The surface this antibody Fv covers is a patch of strands, helix and loops on the Mei2-like C-terminal RNA recognition motif domain-containing protein of Perkinsus olseni. It mixes exposed valines and phenylalanines with arginines, acidic side chains and accessible backbone. Nothing here comes from an assay: a model predicts every structure and every effect on binding.

Target sequence: MSPIALQTPVAAEIGPTPRGGVTTWMMRNVPSRYTQGELMQEISLAGFEGRFDFFYLPLDRVSMANAGNCFINFTTAEDASEFFDFFAGRVLGRFGSRKVVEVVPAAIQGLPI

Starting Fv: VH: EVKLHQSGAELVNPGASVKISCKAPGYDLTFYFIEWVKQRPGHGLEWIGEILLLNGETNYNEKFKDKATFTADTSSNTAYMQLSSLTSDDSAVYYCAKNGFIYWGQGTTVTVSS VL: DIELTQSPSSMYASLGERVTITCKASQDIDDKLNWFQQKPGKSPKTLIYHAEYLNDGVPSRFSGSGSGQDYSLIISSLEFEDMGIYYCLQSYDYPYTFGGGTKLELK

Structure prediction before any mutation:
Amino acid sequence: MSPIALQTPVAAEIGPTPRGGVTTWMMRNVPSRYTQGELMQEISLAGFEGRFDFFYLPLDRVSMANAGNCFINFTTAEDASEFFDFFAGRVLGRFGSRKVVEVVPAAIQGLPI
Amino acid sequence: EVKLHQSGAELVNPGASVKISCKAPGYDLTFYFIEWVKQRPGHGLEWIGEILLLNGETNYNEKFKDKATFTADTSSNTAYMQLSSLTSDDSAVYYCAKNGFIYWGQGTTVTVSS
Amino acid sequence: DIELTQSPSSMYASLGERVTITCKASQDIDDKLNWFQQKPGKSPKTLIYHAEYLNDGVPSRFSGSGSGQDYSLIISSLEFEDMGIYYCLQSYDYPYTFGGGTKLELK
């Protein structure tokens, strides 16, 4: 599974992320049975299709299941804010999982690494 | 923005029950735990428990399991907490919260007359 | 139950002063700690989630730090509007528990 198209990131903000300034999230506690395609589809069907330009769900090299964290970059801070409101604290829809996902700012902001 | 709306203040007699509602107009609560929190003057904040609207799964603080009962109605997109056998110790402000305590309701004041 | 011990329980501080409030957990809570501000008659307002991340709409003078058992909320330069009571919460394990609160008053 390869990273999505590359673009040079803009200069990072200094200090805590300002209100409405986050565009790149890390989603944590992703159920291990999700594939990248399944997770992208769920996010797209939730209304975010066409609103993010980078998505990566890394595999754990030992188990070959996803590593529990995905990275997603939105084209606008407004879309990123809507993603947070929708996914932070949410139980995802597949596999009967009861894991509550977390959404935190990624260490590197902007498309792509 | 997500806004939680709770039912209004209650003035009730000892021994009665009260049922508090928590809604989020415009936002589907089905896939979220709703947290319930008690605040008495001088006693800070206490977690009562939570309910997942999707399947009715509940987790109670043991201290409150004989006092509070959570229910949910996914068709009306509403979570409820019922408090039973009210005493003066139950006089408090009760809050609901969502998304891991990111969003809070406005609070519902329950006053148990003495 | 995981006990959260906040320090101090109350304090006075001057405008522009750097304020630090601490929250010590009775065990490692893996950064699953939130900070809240509560003003009289209002519901709690979430300042920091997951130990260090600033909630939307919170002024940048607020920050969170720490790991393991030891966490801090820092106000870099106190403003008049920062008066209120500050609480920490752990959501690592049931039952979820709050700290006892820190009342912050201006001199």
């Amino acid at each position: 599974m390869s990273p999505i198209a590359l673009q040079t990131p803009v200069a990072a903000e200094i200090g805590p992320t300002p209100r409405g300034g986050v565009t790149t999230w890390m989603m944590r506690n992703v159920p291990s049975r999700y594939t990248q395609g399944e997770l992208m589809q769920e996010i797209s069907l939730a209304g975010f299709e066409g609103r993010f330009d980078f998505f990566y769900l890394p595999l754990d090299r030992v188990s070959m299941a996803n590593a529990g964290n995905c990275f997603i970059n939105f084209t606008t801070a407004e879309d990123a804010s809507e993603f947070f409101d929708f996914f932070a604290g949410r139980v995802l829809g597949r596999f009967g999982s009861r894991k509550v996902v977390e959404v935190v700012p990624a260490a590197i902001q902007g498309l792509p690494i | 923005e997500v806004k939680l709306h709770q039912s209004g203040a209650e003035l009730v007699n000892p021994g009665a029950s009260v049922k508090i509602s928590c809604k989020a107009p415009g936002y589907d609560l089905t896939f979220y735990f709703i947290e319930w929190v008690k605040q008495r003057p001088g006693h800070g904040l206490e977690w009562i428990g939570e309910i997942l609207l999707l399947n009715g799964e509940t987790n109670y603080n043991e201290k409150f399991k004989d006092k509070a009962t959570f229910t949910a109605d996914t068709s009306s997109n509403t979570a409820y907490m019922q408090l039973s056998s009210l005493t003066s110790d139950d006089s408090a402000v009760y809050y609901c919260a969502k998304n891991g305590f990111i969003y809070w309701g406005q609070g519902t004041t329950v006053t148990v007359s003495s | 139950d995981i006990e959260l011990t906040q320090s101090p329980s109350s304090m006075y501080a001057s405008l522009g002063e750097r304020v630090t409030i601490t929250c010590k957990a009775s065990q490692d809570i893996d950064d699953k700690l939130n900070w809240f501000q509560q003003k009289p008659g209002k519901s709690p307002k979430t300042l920091i989630y997951h130990a260090e991340y600033l909630n939307d709409g919170v002024p940048s003078r607020f920050s969170g730090s720490g790991s393991g058992q030891d966490y801090s909320l820092i106000i870099s330069s106190l403003e008049f509007e920062d008066m209120g009571i500050y609480y920490c919460l752990q959501s690592y394990d049931y039952p979820y528990t709050f700290g006892g609160g820190t009342k912050l008053e201006l001199k």

Binder residues carry H: or L: for the heavy or light chain and are numbered sequentially along each chain, while target residues have no prefix. Each design is made from, and compared with, the parent sequence, meaning the best one so far.

Could you tell me whether L:Y53R makes this Fv a weaker predicted binder?

Prediction: Yes, much weaker. In the parent, L:Tyr53 of CDR-L2 rests against Val104 and Pro105 on a target strand. With arginine, the model cannot place the binder reliably, so there are no new contacts to read. A flexible, charged side chain is probably a poor substitute for a ring on this nonpolar spot. The parent stays.

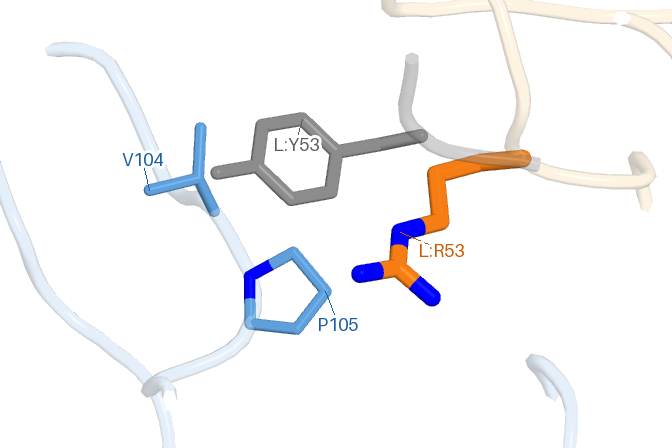
L:Y53R beside the target's Val104 and Pro105, with the old side chain gray, the new one orange and target residues blue. Each close-up shows one of several predicted models, with close polar atoms joined by dashes; the text goes by what most predictions agree on, which may be fewer bonds.

How would you rate H:E57D with L:L54Q for predicted binding?

Prediction: Beneficial, most likely. In CDR-H2, the shorter H:Asp57 keeps the glutamate's packing and salt bridge with Arg98. In CDR-L2, L:Leu54 only grazes Pro16, and glutamine has no lasting contact, while nearby L:Asp56 gains a hydrogen bond to the Arg19 backbone. The credit cannot be divided between the swaps, and both enter the parent sequence.

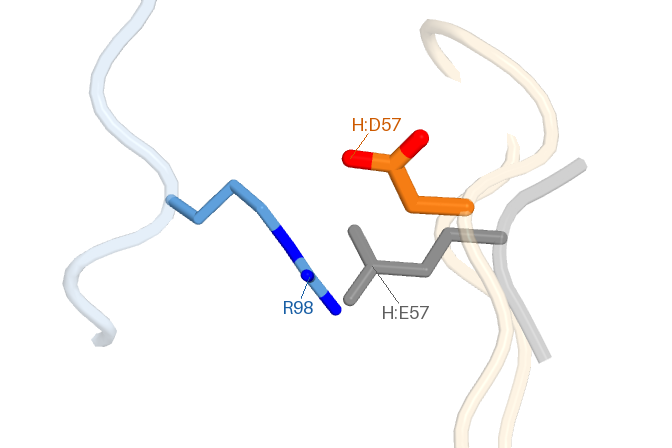
H:E57D with the target's Arg98.

What happens to predicted affinity with H:Y32R and H:Y103M?

Prediction: It falls. H:Tyr32 of CDR-H1 lies against Gly89 and Arg90, hydrogen bonding to Arg90 and the Phe86 backbone. Arginine bonds to the backbone of Asp85, Phe86 and Ala88, but brings its positive charge close to Arg90. In CDR-H3, methionine gives up the hydrogen bond from H:Tyr103 to Asp85, and the H:Asn99 and L:Asp56 bonds to target backbone at Asp85 and Arg19 also go. Either swap could be responsible, and neither is kept.

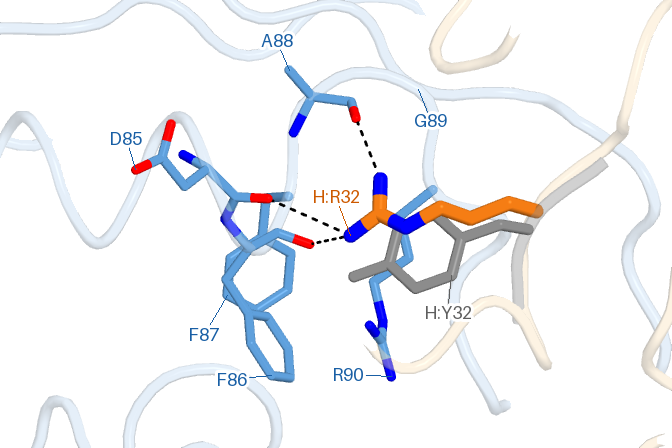
H:Y32R with the target stretch from Asp85 to Arg90.

True or false: with H:N99S, the Fv is expected to bind less well than the parent.

Prediction: False; it binds better. H:Asn99 of CDR-H3 packs against Ala88 and hydrogen bonds to the backbone of Asp85 and Ala88. Serine keeps only the Ala88 bond, yet H:Val2 now meets Asp85 and L:His50 leans on Arg28. The smaller side chain may let the Fv settle more comfortably. This design becomes the parent.

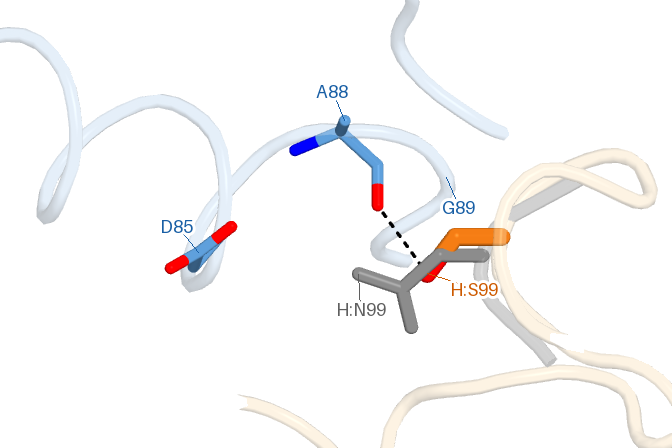
H:N99S with the target's Asp85, Ala88 and Gly89.

How would L:Y49N change modelled engagement with the target?

Prediction: It weakens engagement greatly. L:Tyr49, a framework residue, spans Phe84 and Val104 and hydrogen bonds to the Val103 backbone. Asparagine just brushes Val104, apparently too short and polar to cover this hydrophobic patch. H:Lys98 gains a bond to the Asp85 backbone and H:Ser99 shifts its bond from Ala88 to Gly89, without making up the loss. The tyrosine stays.

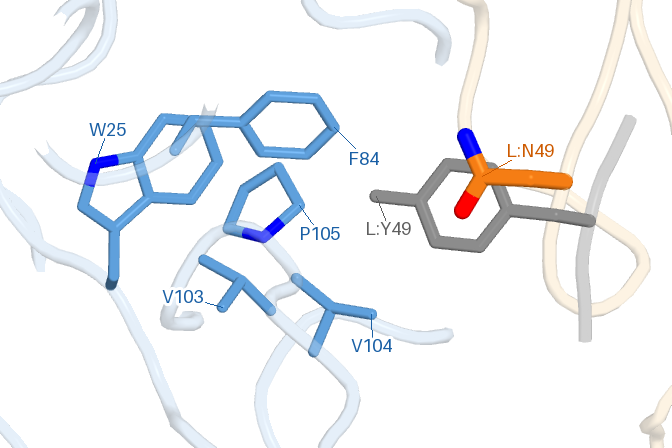
L:Y49N among the target's Trp25, Phe84, Val103, Val104 and Pro105.

Would you say that H:L52I gives a weaker predicted binder?

Prediction: Yes, a weaker one. Leucine and isoleucine both touch Val91 from this CDR-H2 position, so the contacts do not explain the drop. Isoleucine branches closer to the backbone and may fit less easily. The leucine is retained.

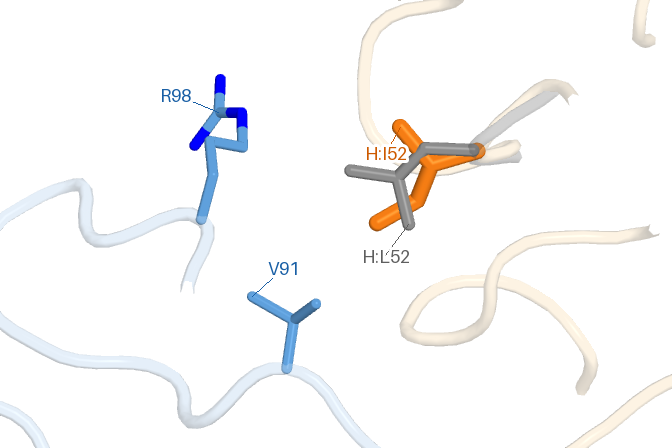
H:L52I with the target's Val91 and Arg98.

How do H:Y27A and H:F33D together rate for predicted binding?

Prediction: Harmful, most likely. Both lie in CDR-H1, where position 27 has no stable target contact with either side chain. H:Phe33 packs against Val100, and aspartate trades that for a salt bridge with Arg98, which H:Asp57 already engages. Lost nonpolar cover may outweigh the added charge pair, though removing H:Tyr27 could also unsettle the loop. Both swaps are dropped.

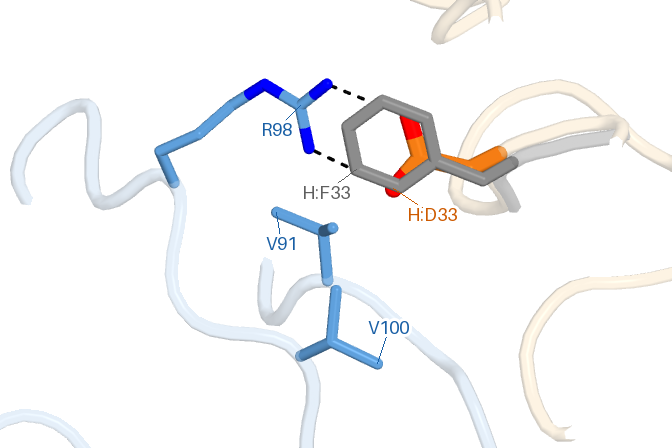
H:F33D with the target's Val91, Arg98 and Val100.

Describe the change in predicted affinity from L:Y53L.

Prediction: It falls steeply. Leucine still touches Val104 and Pro105, but L:Tyr49 loses its bond to the Val103 backbone and H:Val2 leaves Asp85. New contacts, including a salt bridge from L:Asp30 to Arg28, do not compensate. Since arginine also fares badly here, the site seems to favor tyrosine's flat ring over hydrophobicity alone. The parent is unchanged.

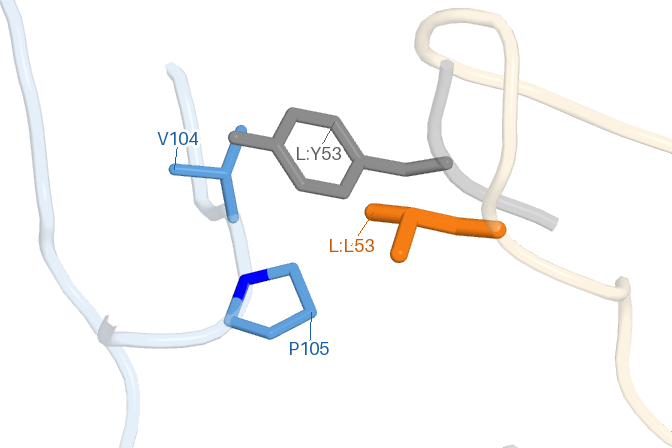
L:Y53L against the target's Val104 and Pro105.

True or false: with H:Y32K and H:S99N, predicted binding is poorer than the parent's.

Prediction: True, and by a wide margin. H:Lys32 bonds to the backbone of Asp85, Phe86 and Ala88 and still touches Arg90, but loses tyrosine's hydrogen bond to Arg90 and its packing on Gly89. H:Asn99 bonds to the Asp85 backbone instead of Ala88. Restoring asparagine undoes an earlier gain, so lysine cannot take all the blame. Neither swap is carried forward.

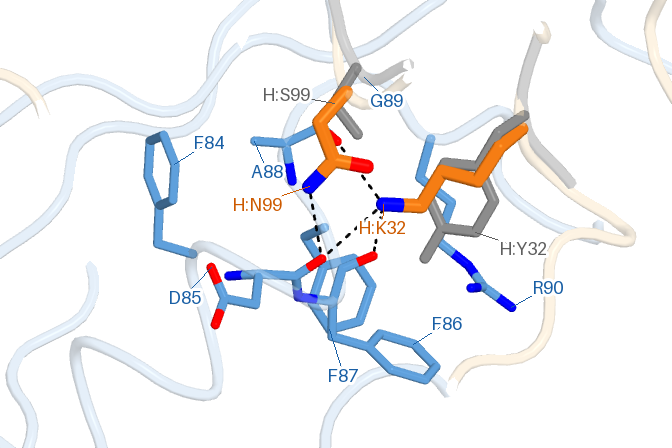
H:Y32K and H:S99N along the target stretch from Phe84 to Arg90.

What would H:S99D with L:H50F do to modelled engagement?

Prediction: They weaken it sharply. H:Asp99 touches Ala88 without serine's backbone bond, as might be expected of a carboxylate that cannot donate to a carbonyl. In CDR-L2, L:His50 packs on and hydrogen bonds to Arg28, whereas phenylalanine lies against Glu102 and Val104. The whole binder shifts, loosening contacts with Asp85, Val103 and Arg19, and the two effects cannot be separated. The parent stands.

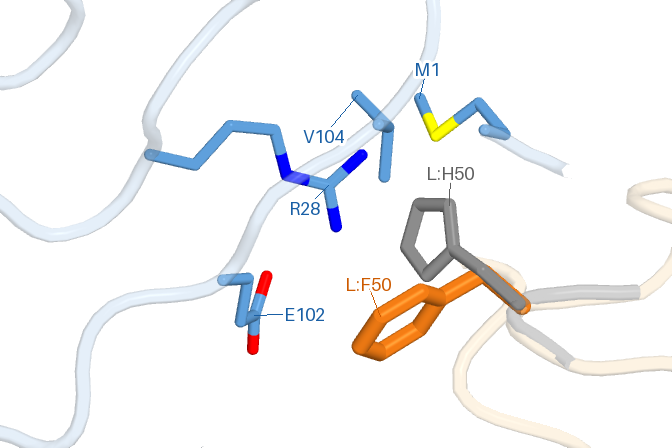
L:H50F with the target's Met1, Arg28, Glu102 and Val104, the parent binder laid onto the new pose.

Might H:D57S with L:H50D make the Fv a weaker predicted binder?

Prediction: Yes, far weaker. The model finds no dependable arrangement for the complex, so any explanation rests on the parent's contacts. Serine cannot form the H:Asp57 salt bridge with Arg98. Aspartate in place of L:His50 might pair with Arg28, but would also sit near the negative Glu102. Both swaps are discarded.

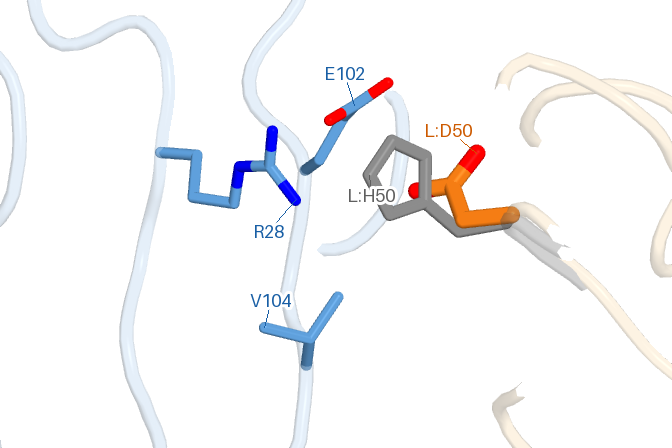
L:H50D with the target's Arg28, Glu102 and Val104, the variant laid onto the parent's pose.

Rate H:Y32R on its own for predicted binding.

Prediction: Harmful, most likely. Arginine again bonds to the backbone of Asp85, Phe86 and Ala88, and it packs on Gly89 and Arg90. However, like charges now face each other where tyrosine hydrogen bonds to Arg90, and the light chain loses bonds to Val103 and Arg28. Together with the lysine design, this suggests that extra backbone bonds do not pay for a positive charge beside Arg90. H:Tyr32 remains.

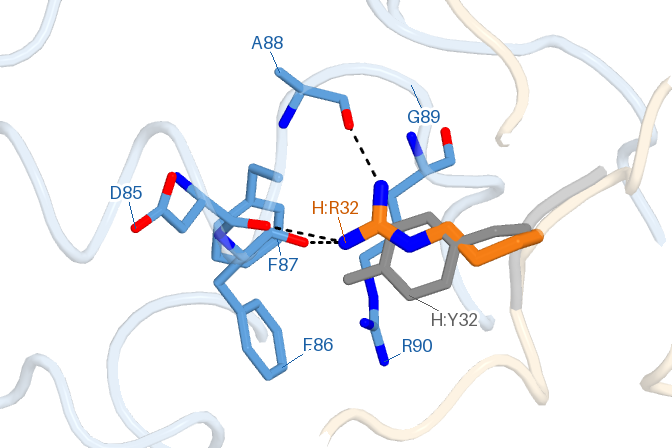
H:Y32R with the target's Asp85, Phe86, Phe87, Ala88, Gly89 and Arg90.

How does predicted affinity respond to H:G100L and L:Y94K?

Prediction: It rises. H:Gly100 in CDR-H3 makes no consistent contact, whereas leucine reaches the target's Val100 and Glu102. Position 94 of CDR-L3 has no settled contact as either tyrosine or lysine. The added packing is the likelier cause, although neither swap is tried alone. Both join the parent sequence.

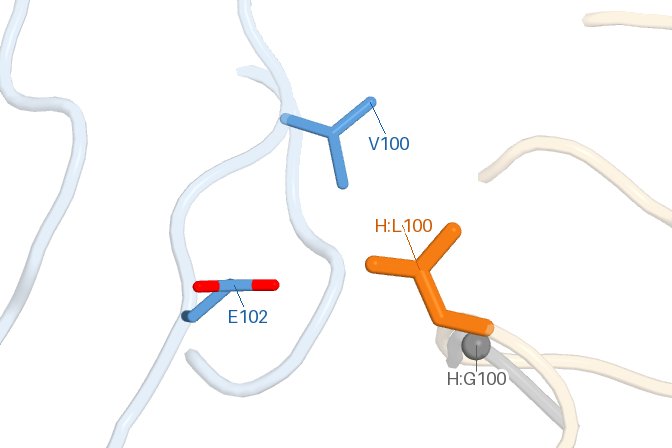
H:G100L with the target's Val100 and Glu102.

True or false: with H:F31I and H:D57T, the Fv is predicted to bind less well than the parent.

Prediction: True, much less well. In CDR-H1, isoleucine keeps the H:Phe31 packing on Arg90 and the backbone-to-backbone bond with Val91, and adds contact with Phe86. Its neighbor H:Tyr32, however, loses the hydrogen bond to Arg90. H:Thr57 touches Arg98 but cannot form a salt bridge. Either loss could matter, and the parent is kept.

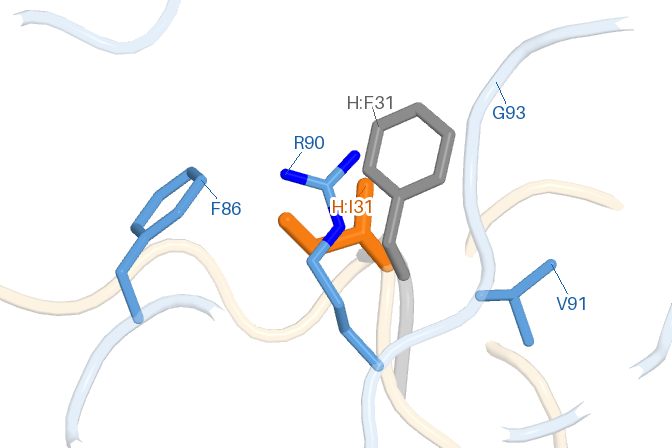
H:F31I with the target's Phe86, Arg90, Val91 and Gly93.

How would H:S99M with L:D30E alter modelled engagement?

Prediction: They weaken it severely, leaving no trustworthy binding geometry. In the parent, H:Ser99 bonds to the Ala88 backbone, while L:Asp30 of CDR-L1 only skims Arg28. Methionine is bulkier than serine and lacks its hydroxyl, making it the likelier culprit, but the glutamate cannot be cleared. Neither swap is adopted.

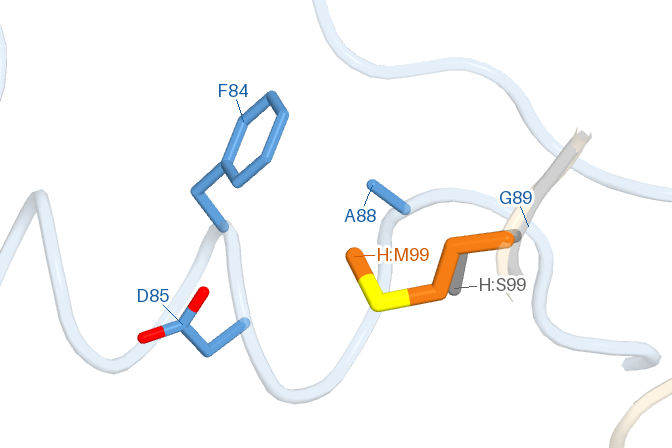
H:S99M with the target's Phe84, Asp85, Ala88 and Gly89.

The best design overall carries H:E57D, H:N99S, H:G100L, L:L54Q and L:Y94K. It is predicted to bind far better than the starting Fv, with a confidently modelled interface.

Final Fv: VH: EVKLHQSGAELVNPGASVKISCKAPGYDLTFYFIEWVKQRPGHGLEWIGEILLLNGDTNYNEKFKDKATFTADTSSNTAYMQLSSLTSDDSAVYYCAKSLFIYWGQGTTVTVSS VL: DIELTQSPSSMYASLGERVTITCKASQDIDDKLNWFQQKPGKSPKTLIYHAEYQNDGVPSRFSGSGSGQDYSLIISSLEFEDMGIYYCLQSYDKPYTFGGGTKLELK

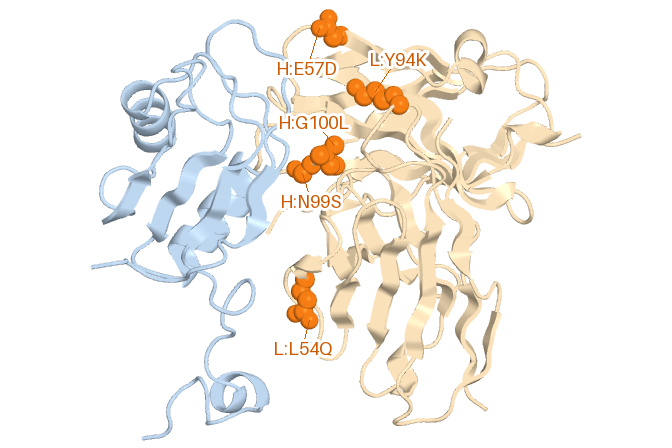
The whole final complex, with the target pale blue, the binder pale orange and the side chains that differ from the start as orange spheres.

Against this target, the predictions favor aromatic cover over Phe84, Val104 and Pro105, supplied by L:Tyr49 and L:Tyr53. They also favor nonpolar packing around Val91 and Val100, from H:Leu52, H:Phe33 and probably H:Leu100. Beside Arg90 they prefer the neutral, hydrogen-bonding ring of H:Tyr32, and against the Ala88 backbone the small polar H:Ser99.

On evidence from paired swaps only, they favor an acid at H:57 facing Arg98, H:Phe31 on Arg90, H:Tyr103 bonding to Asp85, and histidine at L:50. Untested contacts complete the interface, including L:Lys32 with Glu102 and L:Asn55 and L:Asp56 with Arg19.

The predictions argue against replacing either light-chain tyrosine at 49 or 53 with a nonaromatic side chain, putting positive charge at H:32, enlarging H:99 or removing the acid opposite Arg98. Even a swap that keeps its contacts, such as H:L52I, can lower predicted affinity.